Designing a minibinder against a bacterial DUF4313 domain-containing protein

The target, a DUF4313 domain-containing protein: MEEPKTLSYDWQYGREELFLRVDSYMSDDNLYIGLYHMEDGYPESFADLTVNLPFAPLGGINEAYIDHNFSKEKLRFIKQHKLGTIQPDTASSGYCIFQRVAFDLKKLAELDPEGTKRFMERNGIRQRDVPKQKQKKKQRLQRER

The starting design, an 87-residue minibinder: MEEARRRVRTFEELVDVIREELGKHGATIEVYTYPDSDGSLQQHLVLRLEDHQMTLINDGSPETGERAVRQFLRAARRAERRRRARQ

Here is the predicted structure of the unmutated complex.
């Protein structure tokens, strides 16, 4: 039986041992990170680490906003395990405020190699709206759009 | 949730499906609508069971809602189990 690599997560109801799954949101290919645990030998979704805010800007494919529910605990989890760097800008919707994180893709690949690989392959082409124009780019992808 | 043939076509239909599933467990849903910075409307779905609450931001995907309901009900059940174990 193969067991995924787990990371400890602390919240108001105790300590959990969770593993990450990296994926893309279906609607826009933005970075999805889910938190899972094993239940009776099967993976079960525990919570989403990220949230998809289609209206909010991202500075690169490795960035995502953090889900509002238990966000303090989720941000602590991110920092404790060095999963990424919290960015200074936030987004809002209604009265909810969402922190943005620039994730370390190498660390994600250590924790979920197959999911991160698929994510990077799918999203390498979708970075057409990030760079400033002052560039000297050798990117063929821009030319085919 | 048994809807192999059922398709959700509108936001209201999605909310109705979620409300029905939550109701089986004594939980409720409320919908709030806010304008965002580009003028479009954002819906928040707030799920409640006793003192447990979760806010789901509608991203236009039914799968996000289905996952959120599962996560919410499991979290509420874990919270109840832990309260009983401390008594």
């Amino acid at each position: 039986m193969e067991e995924p690599k787990t990371l400890s997560y602390d919240w108001q109801y105790g300590r959990e041992e969770l593993f990450l799954r990296v994926d893309s949101y279906m609607s826009d290919d933005n970075l999805y990170i889910g938190l899972y645990h094993m239940e009776d030998g099967y993976p079960e979704s525990f919570a989403d680490l990220t949230v998809n805010l289609p209206f909010a800007p991202l500075g690169g494919i490795n960035e995502a906003y953090i889900d509002h529910n238990f966000s303090k605990e989720k941000l602590r989890f991110i920092k404790q395990h060095k999963l990424g760097t919290i960015q200074p800008d936030t987004a809002s919707s209604g009265y909810c405020i969402f922190q943005r994180v620039a994730f370390d893709l190498k660390k994600l690949a250590e924790l979920d190699p197959e999911g991160t690989k698929r994510f990077m392959e799918r999203n390498g082409i979708r970075q057409r709206d990030v760079p400033k124009q002052k560039q000297k780019k050798k990117q063929r992808l821009q030319r085919e759009r | 949730m048994e809807e192999a043939r059922r398709r959700v076509r509108t936001f209201e239909e999605l909310v109705d499906v979620i409300r029905e599933e939550l109701g089986k467990h004594g939980a409720t849903i409320e919908v709030y609508t806010y304008p965002d910075s580009d003028g479009s409307l954002q819906q928040h779905l707030v799920l409640r069971l006793e003192d447990h609450q979760m806010t789901l931001i509608n991203d236009g995907s039914p799968e996000t809602g289905e996952r959120a309901v599962r996560q919410f009900l499991r979290a509420a059940r874990r919270a109840e189990r832990r309260r009983r174990a401390r008594q």

All structures and outcomes here come from computation, and none has been measured.

The site has two parts. The binder's strands meet target residues Leu53, Phe55, Asn69 and the stretch from Ser93 to Phe98. Its third helix runs along the target strand carrying the acidic Glu44 and Asp48 and reaches Tyr13 in a target loop. Each candidate is built on the best design so far and compared with it.

What happens with p.Asp36Met in the binder's first strand and p.Gln71Asn in its third helix? The candidate scores far below the start, which is retained. Binder Asp36 only grazes target Phe55, whereas Gln71 hydrogen-bonds to target Ser45 and Asp48 and lies against Phe46 and Ala47. Asparagine, one carbon shorter, may not reach these partners, but the candidate cannot be placed reliably on the target, and neither change can be blamed alone.

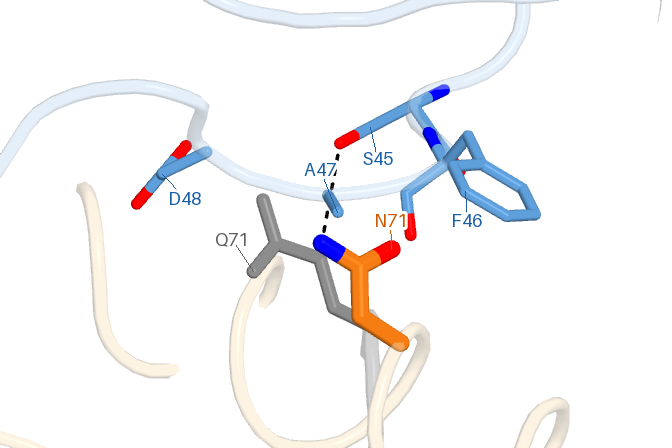
Binder p.Gln71Asn beside target Ser45, Phe46, Ala47 and Asp48, with the old side chain gray, the new one orange and target residues blue. In every panel, a dashed line is a polar contact in that particular model; the discussion ignores those that don't recur across predictions.

How do p.Thr55Ile in the third strand and p.Arg78Tyr in the third helix fare? The pair is predicted to bind more tightly, and both changes are carried forward. Binder Ile55 keeps the backbone hydrogen bond to target Asn69 and adds contact with Cys96. Where binder Arg78 hardly reaches target His37, tyrosine rests against target Trp11 and Tyr13 and hydrogen-bonds to Glu16. A ring tipped with a hydroxyl plausibly suits this aromatic patch and its neighboring acid.

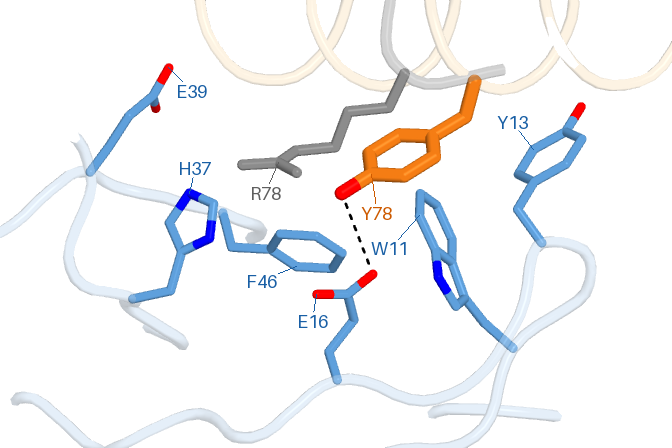
Binder p.Arg78Tyr among target Trp11, Tyr13, Glu16 and His37.

What does p.Asp36Ala do alone? It scores above the best design so far and is kept. Unlike the aspartate, binder Ala36 settles against target Phe55 and Ser93. Binder Pro35 and Ser37 gain backbone hydrogen bonds to target Gly94 and Ser92, respectively, although binder Gln42 lets go of Ser93. A small, uncharged side chain probably allows the two backbones to approach and pair.

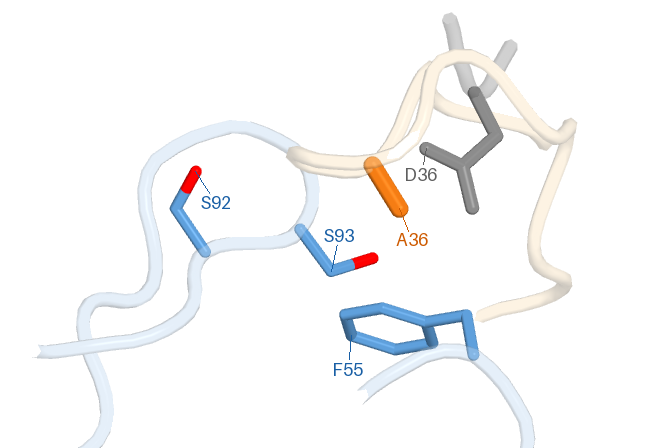
Binder p.Asp36Ala near target Phe55, Ser92 and Ser93, with the old binder laid onto the new pose.

And p.Gln42Ser in the second strand with p.Arg67Asp in the third helix? Predicted binding is about the same, so neither is adopted. Binder Ser42 still touches target Phe55 and adds a hydrogen bond to Ser93. Binder Asp67 loses arginine's hydrogen bond to target Tyr32 and salt bridge to Asp48, keeping only contact with Ser45. Gains elsewhere, including hydrogen bonds from binder Asp59 to target Ser27 and Asn52, may offset the loss.

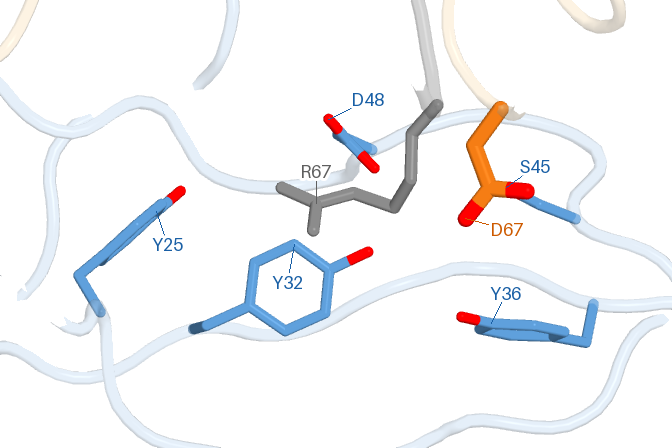
Binder p.Arg67Asp with target Tyr32, Ser45 and Asp48.

Does p.Arg70Val, in the third helix, make a difference? The candidate scores about level and is set aside. The binder trades a salt bridge to target Glu44 for simple contact, while binder Arg74 gains contact with Glu44 and loses its salt bridge to target Glu39. The charge at binder position 70 appears dispensable.

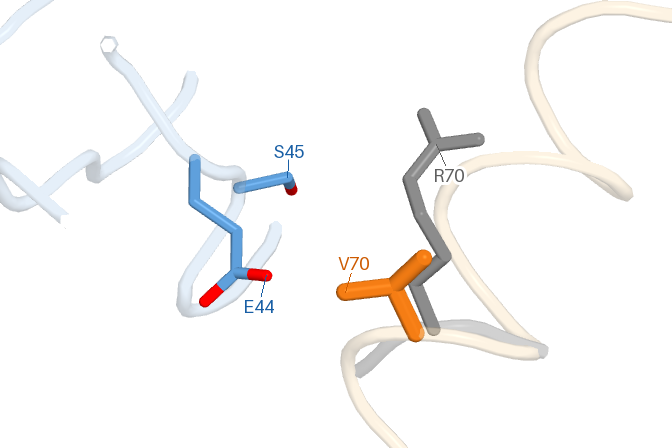
Binder p.Arg70Val next to target Glu44 and Ser45.

What follows from p.Tyr34Ala and p.His44Tyr, in the first and second strands? This candidate is predicted to bind more weakly and is dropped. Binder Tyr34 covers target Gly94 and Tyr95, while alanine scarcely meets Gly94. Binder Tyr44 keeps histidine's hydrogen bond and contact with target Ser93. The missing ring is the visible loss, but either change could be responsible.

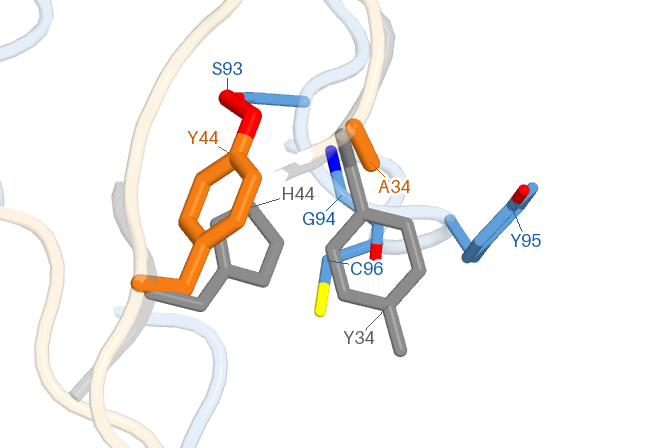
Binder p.His44Tyr and p.Tyr34Ala along target Ser93 to Cys96.

Where does p.Ile55Tyr land when joined by the loop change p.Asp59His? It scores below the best design so far, which stands. Binder Tyr55 holds the backbone bond to target Asn69 but loses isoleucine's contacts with Tyr95 and Cys96, and binder His59 gives up aspartate's contact with target Asn52. The larger ring may fit poorly, though the loop change could matter too.

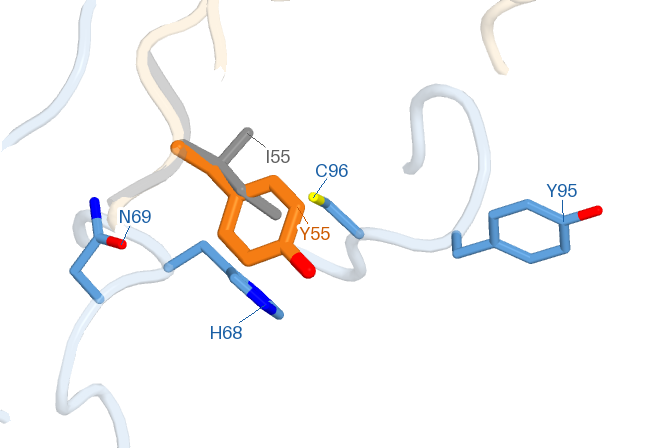
Binder p.Ile55Tyr with target His68, Asn69, Tyr95 and Cys96.

What about p.Phe11Arg in the second helix and p.Arg82Ala in the third? Tighter binding is predicted, and both join the best design so far. Binder position 11 has no lasting target contact before or after. Binder Ala82 still touches target Tyr13 but lacks arginine's hydrogen bond to the backbone of target Gln12. The contacts do not explain the gain.

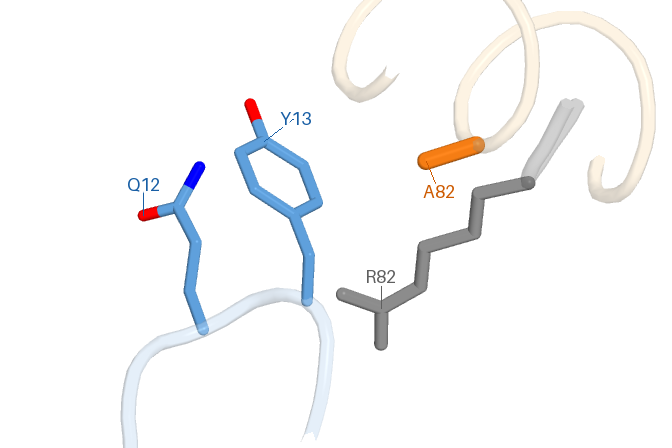
Binder p.Arg82Ala beside target Gln12 and Tyr13.

How does the third helix respond to p.Glu63Arg and p.Tyr78Arg? The candidate scores below the best design so far and is discarded. Binder position 63 loses its faint contact with target Met26. Binder Arg78 lies against target Trp11 and Phe46 but forfeits tyrosine's contact with Tyr13 and hydrogen bond to Glu16. This fits a preference for tyrosine without isolating it.

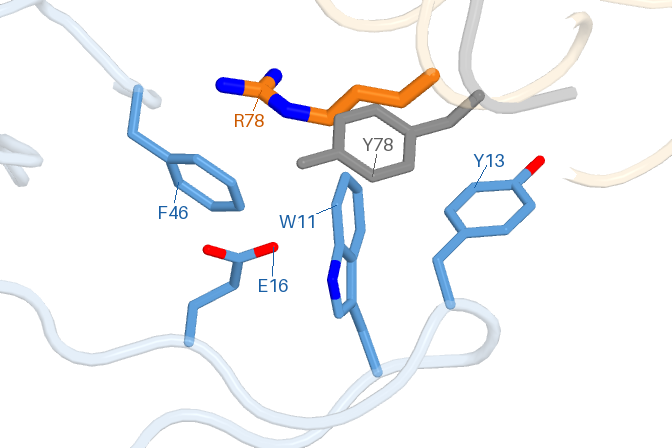
Binder p.Tyr78Arg among target Trp11, Tyr13, Glu16 and Phe46.

What if the third strand takes p.His52Val and p.Ile55Thr? The prediction hardly moves, and neither is kept. Binder position 52 stays marginal, brushing target Phe70 before and Tyr13 after. Binder Thr55 loses contact with target Cys96 but preserves the backbone bond to Asn69. This hints that Tyr78 contributes more than Ile55 to their earlier joint gain.

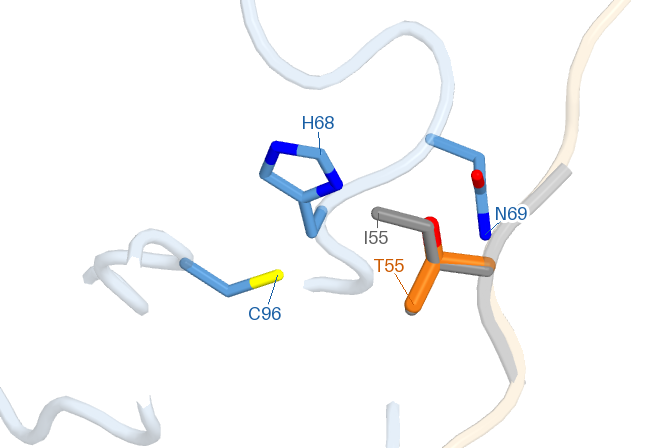
Binder p.Ile55Thr near target His68, Asn69 and Cys96.

How does p.Pro35Glu in the first strand combine with p.His44Tyr? Predicted binding weakens, so both are left behind. Binder Glu35 lacks proline's backbone bond to target Gly94, and binder Tyr44 only skims target Ser93, to which histidine hydrogen-bonds. Binder Ser37 also loses its bonds to target Ser92, suggesting that the backbone pairing has come apart.

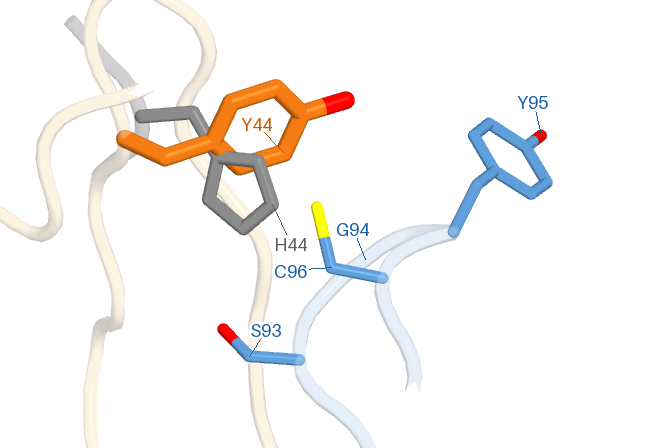
Binder p.His44Tyr facing target Ser93, Gly94, Tyr95 and Cys96.

What comes of p.Asp59Asn in the loop and p.Ala75Leu in the third helix? They roughly tie with the best design so far, which remains in place. Both original residues make only slight contact. Binder Asn59 now hydrogen-bonds to the backbone of target Asn52 and touches Pro54, while binder Leu75 reaches target Trp11, Tyr13 and Phe70. Contacts lost by binder Arg70 and Arg74 may cancel these gains.

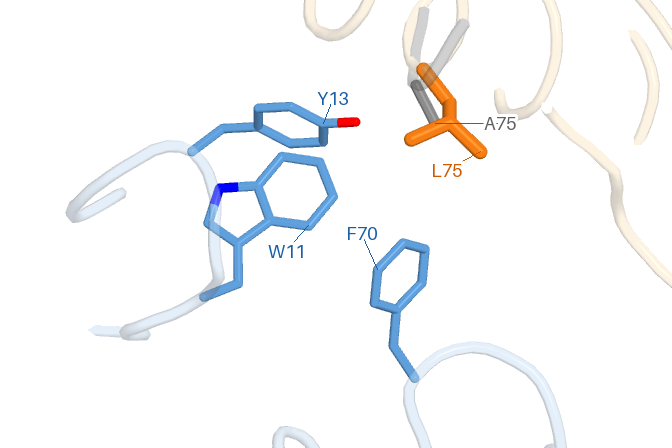
Binder p.Ala75Leu with target Trp11, Tyr13 and Phe70.

And p.His44Tyr alongside p.Glu63Gln? This pair scores far below the best design so far and is rejected. Binder Tyr44 adds a bond to the backbone of target Ser93 and contact with Cys96, and binder Gln63 meets target Met26 more fully. However, binder Ala36 loses target Ser93, and Ser37 loses a hydrogen bond to target Ser92. The bulkier ring may disturb its neighbors, though the contacts hardly account for so large a fall.

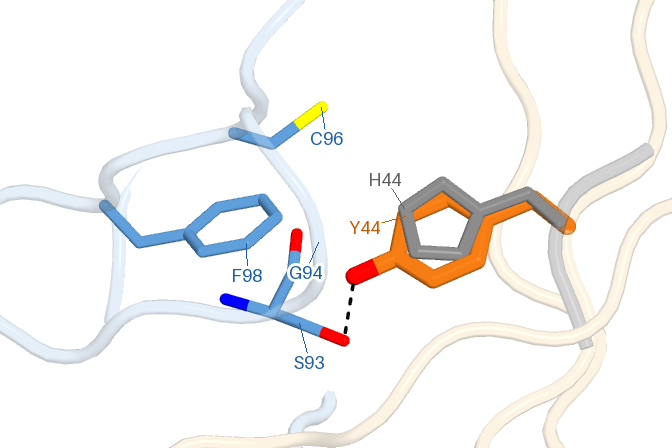
Binder p.His44Tyr beside target Ser93, Gly94, Cys96 and Phe98.

What do p.Tyr34Ala and p.His44Tyr do now that the binder carries Arg11 and Ala82? Again the candidate is predicted to bind more weakly and is dropped. Alanine surrenders most of binder Tyr34's contact with target Gly94, while binder Tyr44 maintains the hydrogen bond to target Ser93.

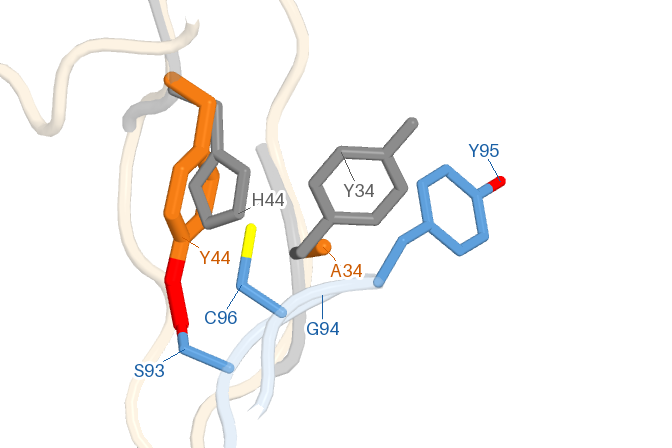
Binder p.His44Tyr and p.Tyr34Ala with target Ser93 to Cys96.

What if p.Tyr34Ala comes instead with p.Ile57Leu in the third strand? The result is about even, and neither is adopted. Binder Ala34 again makes little contact, while binder Leu57 keeps target Phe98 and exchanges Leu53 for Phe55 and Ser93. Either leucine compensates, or binder Tyr44 is the main burden in the earlier pairings with Ala34.

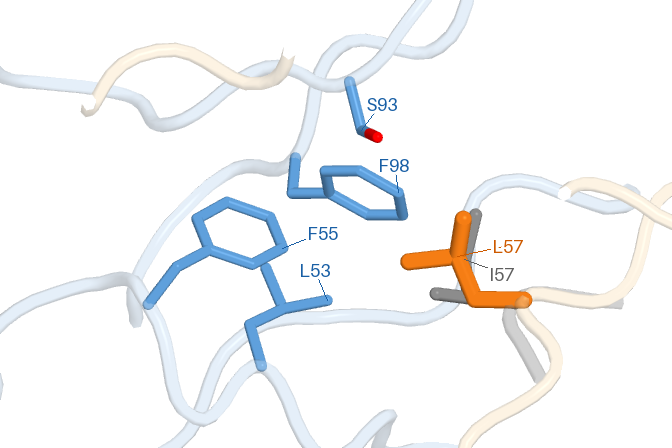
Binder p.Ile57Leu among target Leu53, Phe55, Ser93 and Phe98.

How do p.Tyr34Ile and the loop change p.Asp38Val perform? The candidate is predicted to bind far more weakly and is not kept. Binder Ile34 still touches target Gly94, but Val38 loses aspartate's contact with target Phe55. Binder Pro35 loses its backbone bond to Gly94, and binder Ala36 trades its packing for a backbone bond to target Ser93. Both new side chains branch close to the backbone, which may reshape this segment.

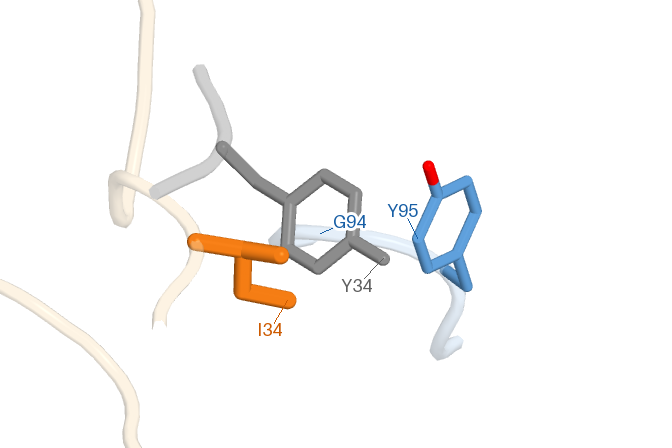
Binder p.Tyr34Ile near target Gly94 and Tyr95, with the old binder laid onto the new pose.

The overall best design carries p.Phe11Arg, p.Asp36Ala, p.Thr55Ile, p.Arg78Tyr and p.Arg82Ala. It scores far above the start, with a confidently predicted interface.

Its sequence: MEEARRRVRTREELVDVIREELGKHGATIEVYTYPASDGSLQQHLVLRLEDHQMILINDGSPETGERAVRQFLRAARYAERARRARQ

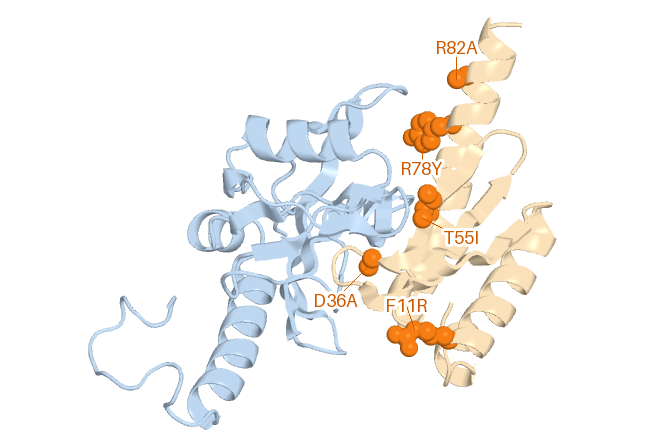
The whole final complex, with the target pale blue, the binder pale orange and side chains that differ from the start as orange spheres.

The predictions favor a binder whose backbone at Pro35 and Ser37 pairs with target Gly94 and Ser92, with a small alanine at binder position 36, the only gain traced to a single change. Around it, the best design keeps Tyr34 against target Gly94, Asp38 against target Phe55 and His44 bonded to target Ser93. Medium-sized aliphatic side chains suit binder positions 55 and 57, although threonine also appears acceptable at 55.

Along the third helix, the predictions favor Tyr78 for the target's Trp11, Tyr13 and Glu16, and Gln71 for its Ser45 and Asp48. Binder Arg67, Arg70 and Arg74 complement the target's acids, though the first two appear replaceable. Tyrosine at binder position 44 is best avoided, since every candidate carrying it scores lower. The paired changes also argue for caution about shortening Gln71, placing a large ring at 55, or making any substitution from 34 to 38 that disturbs the binder's backbone pairing with the target.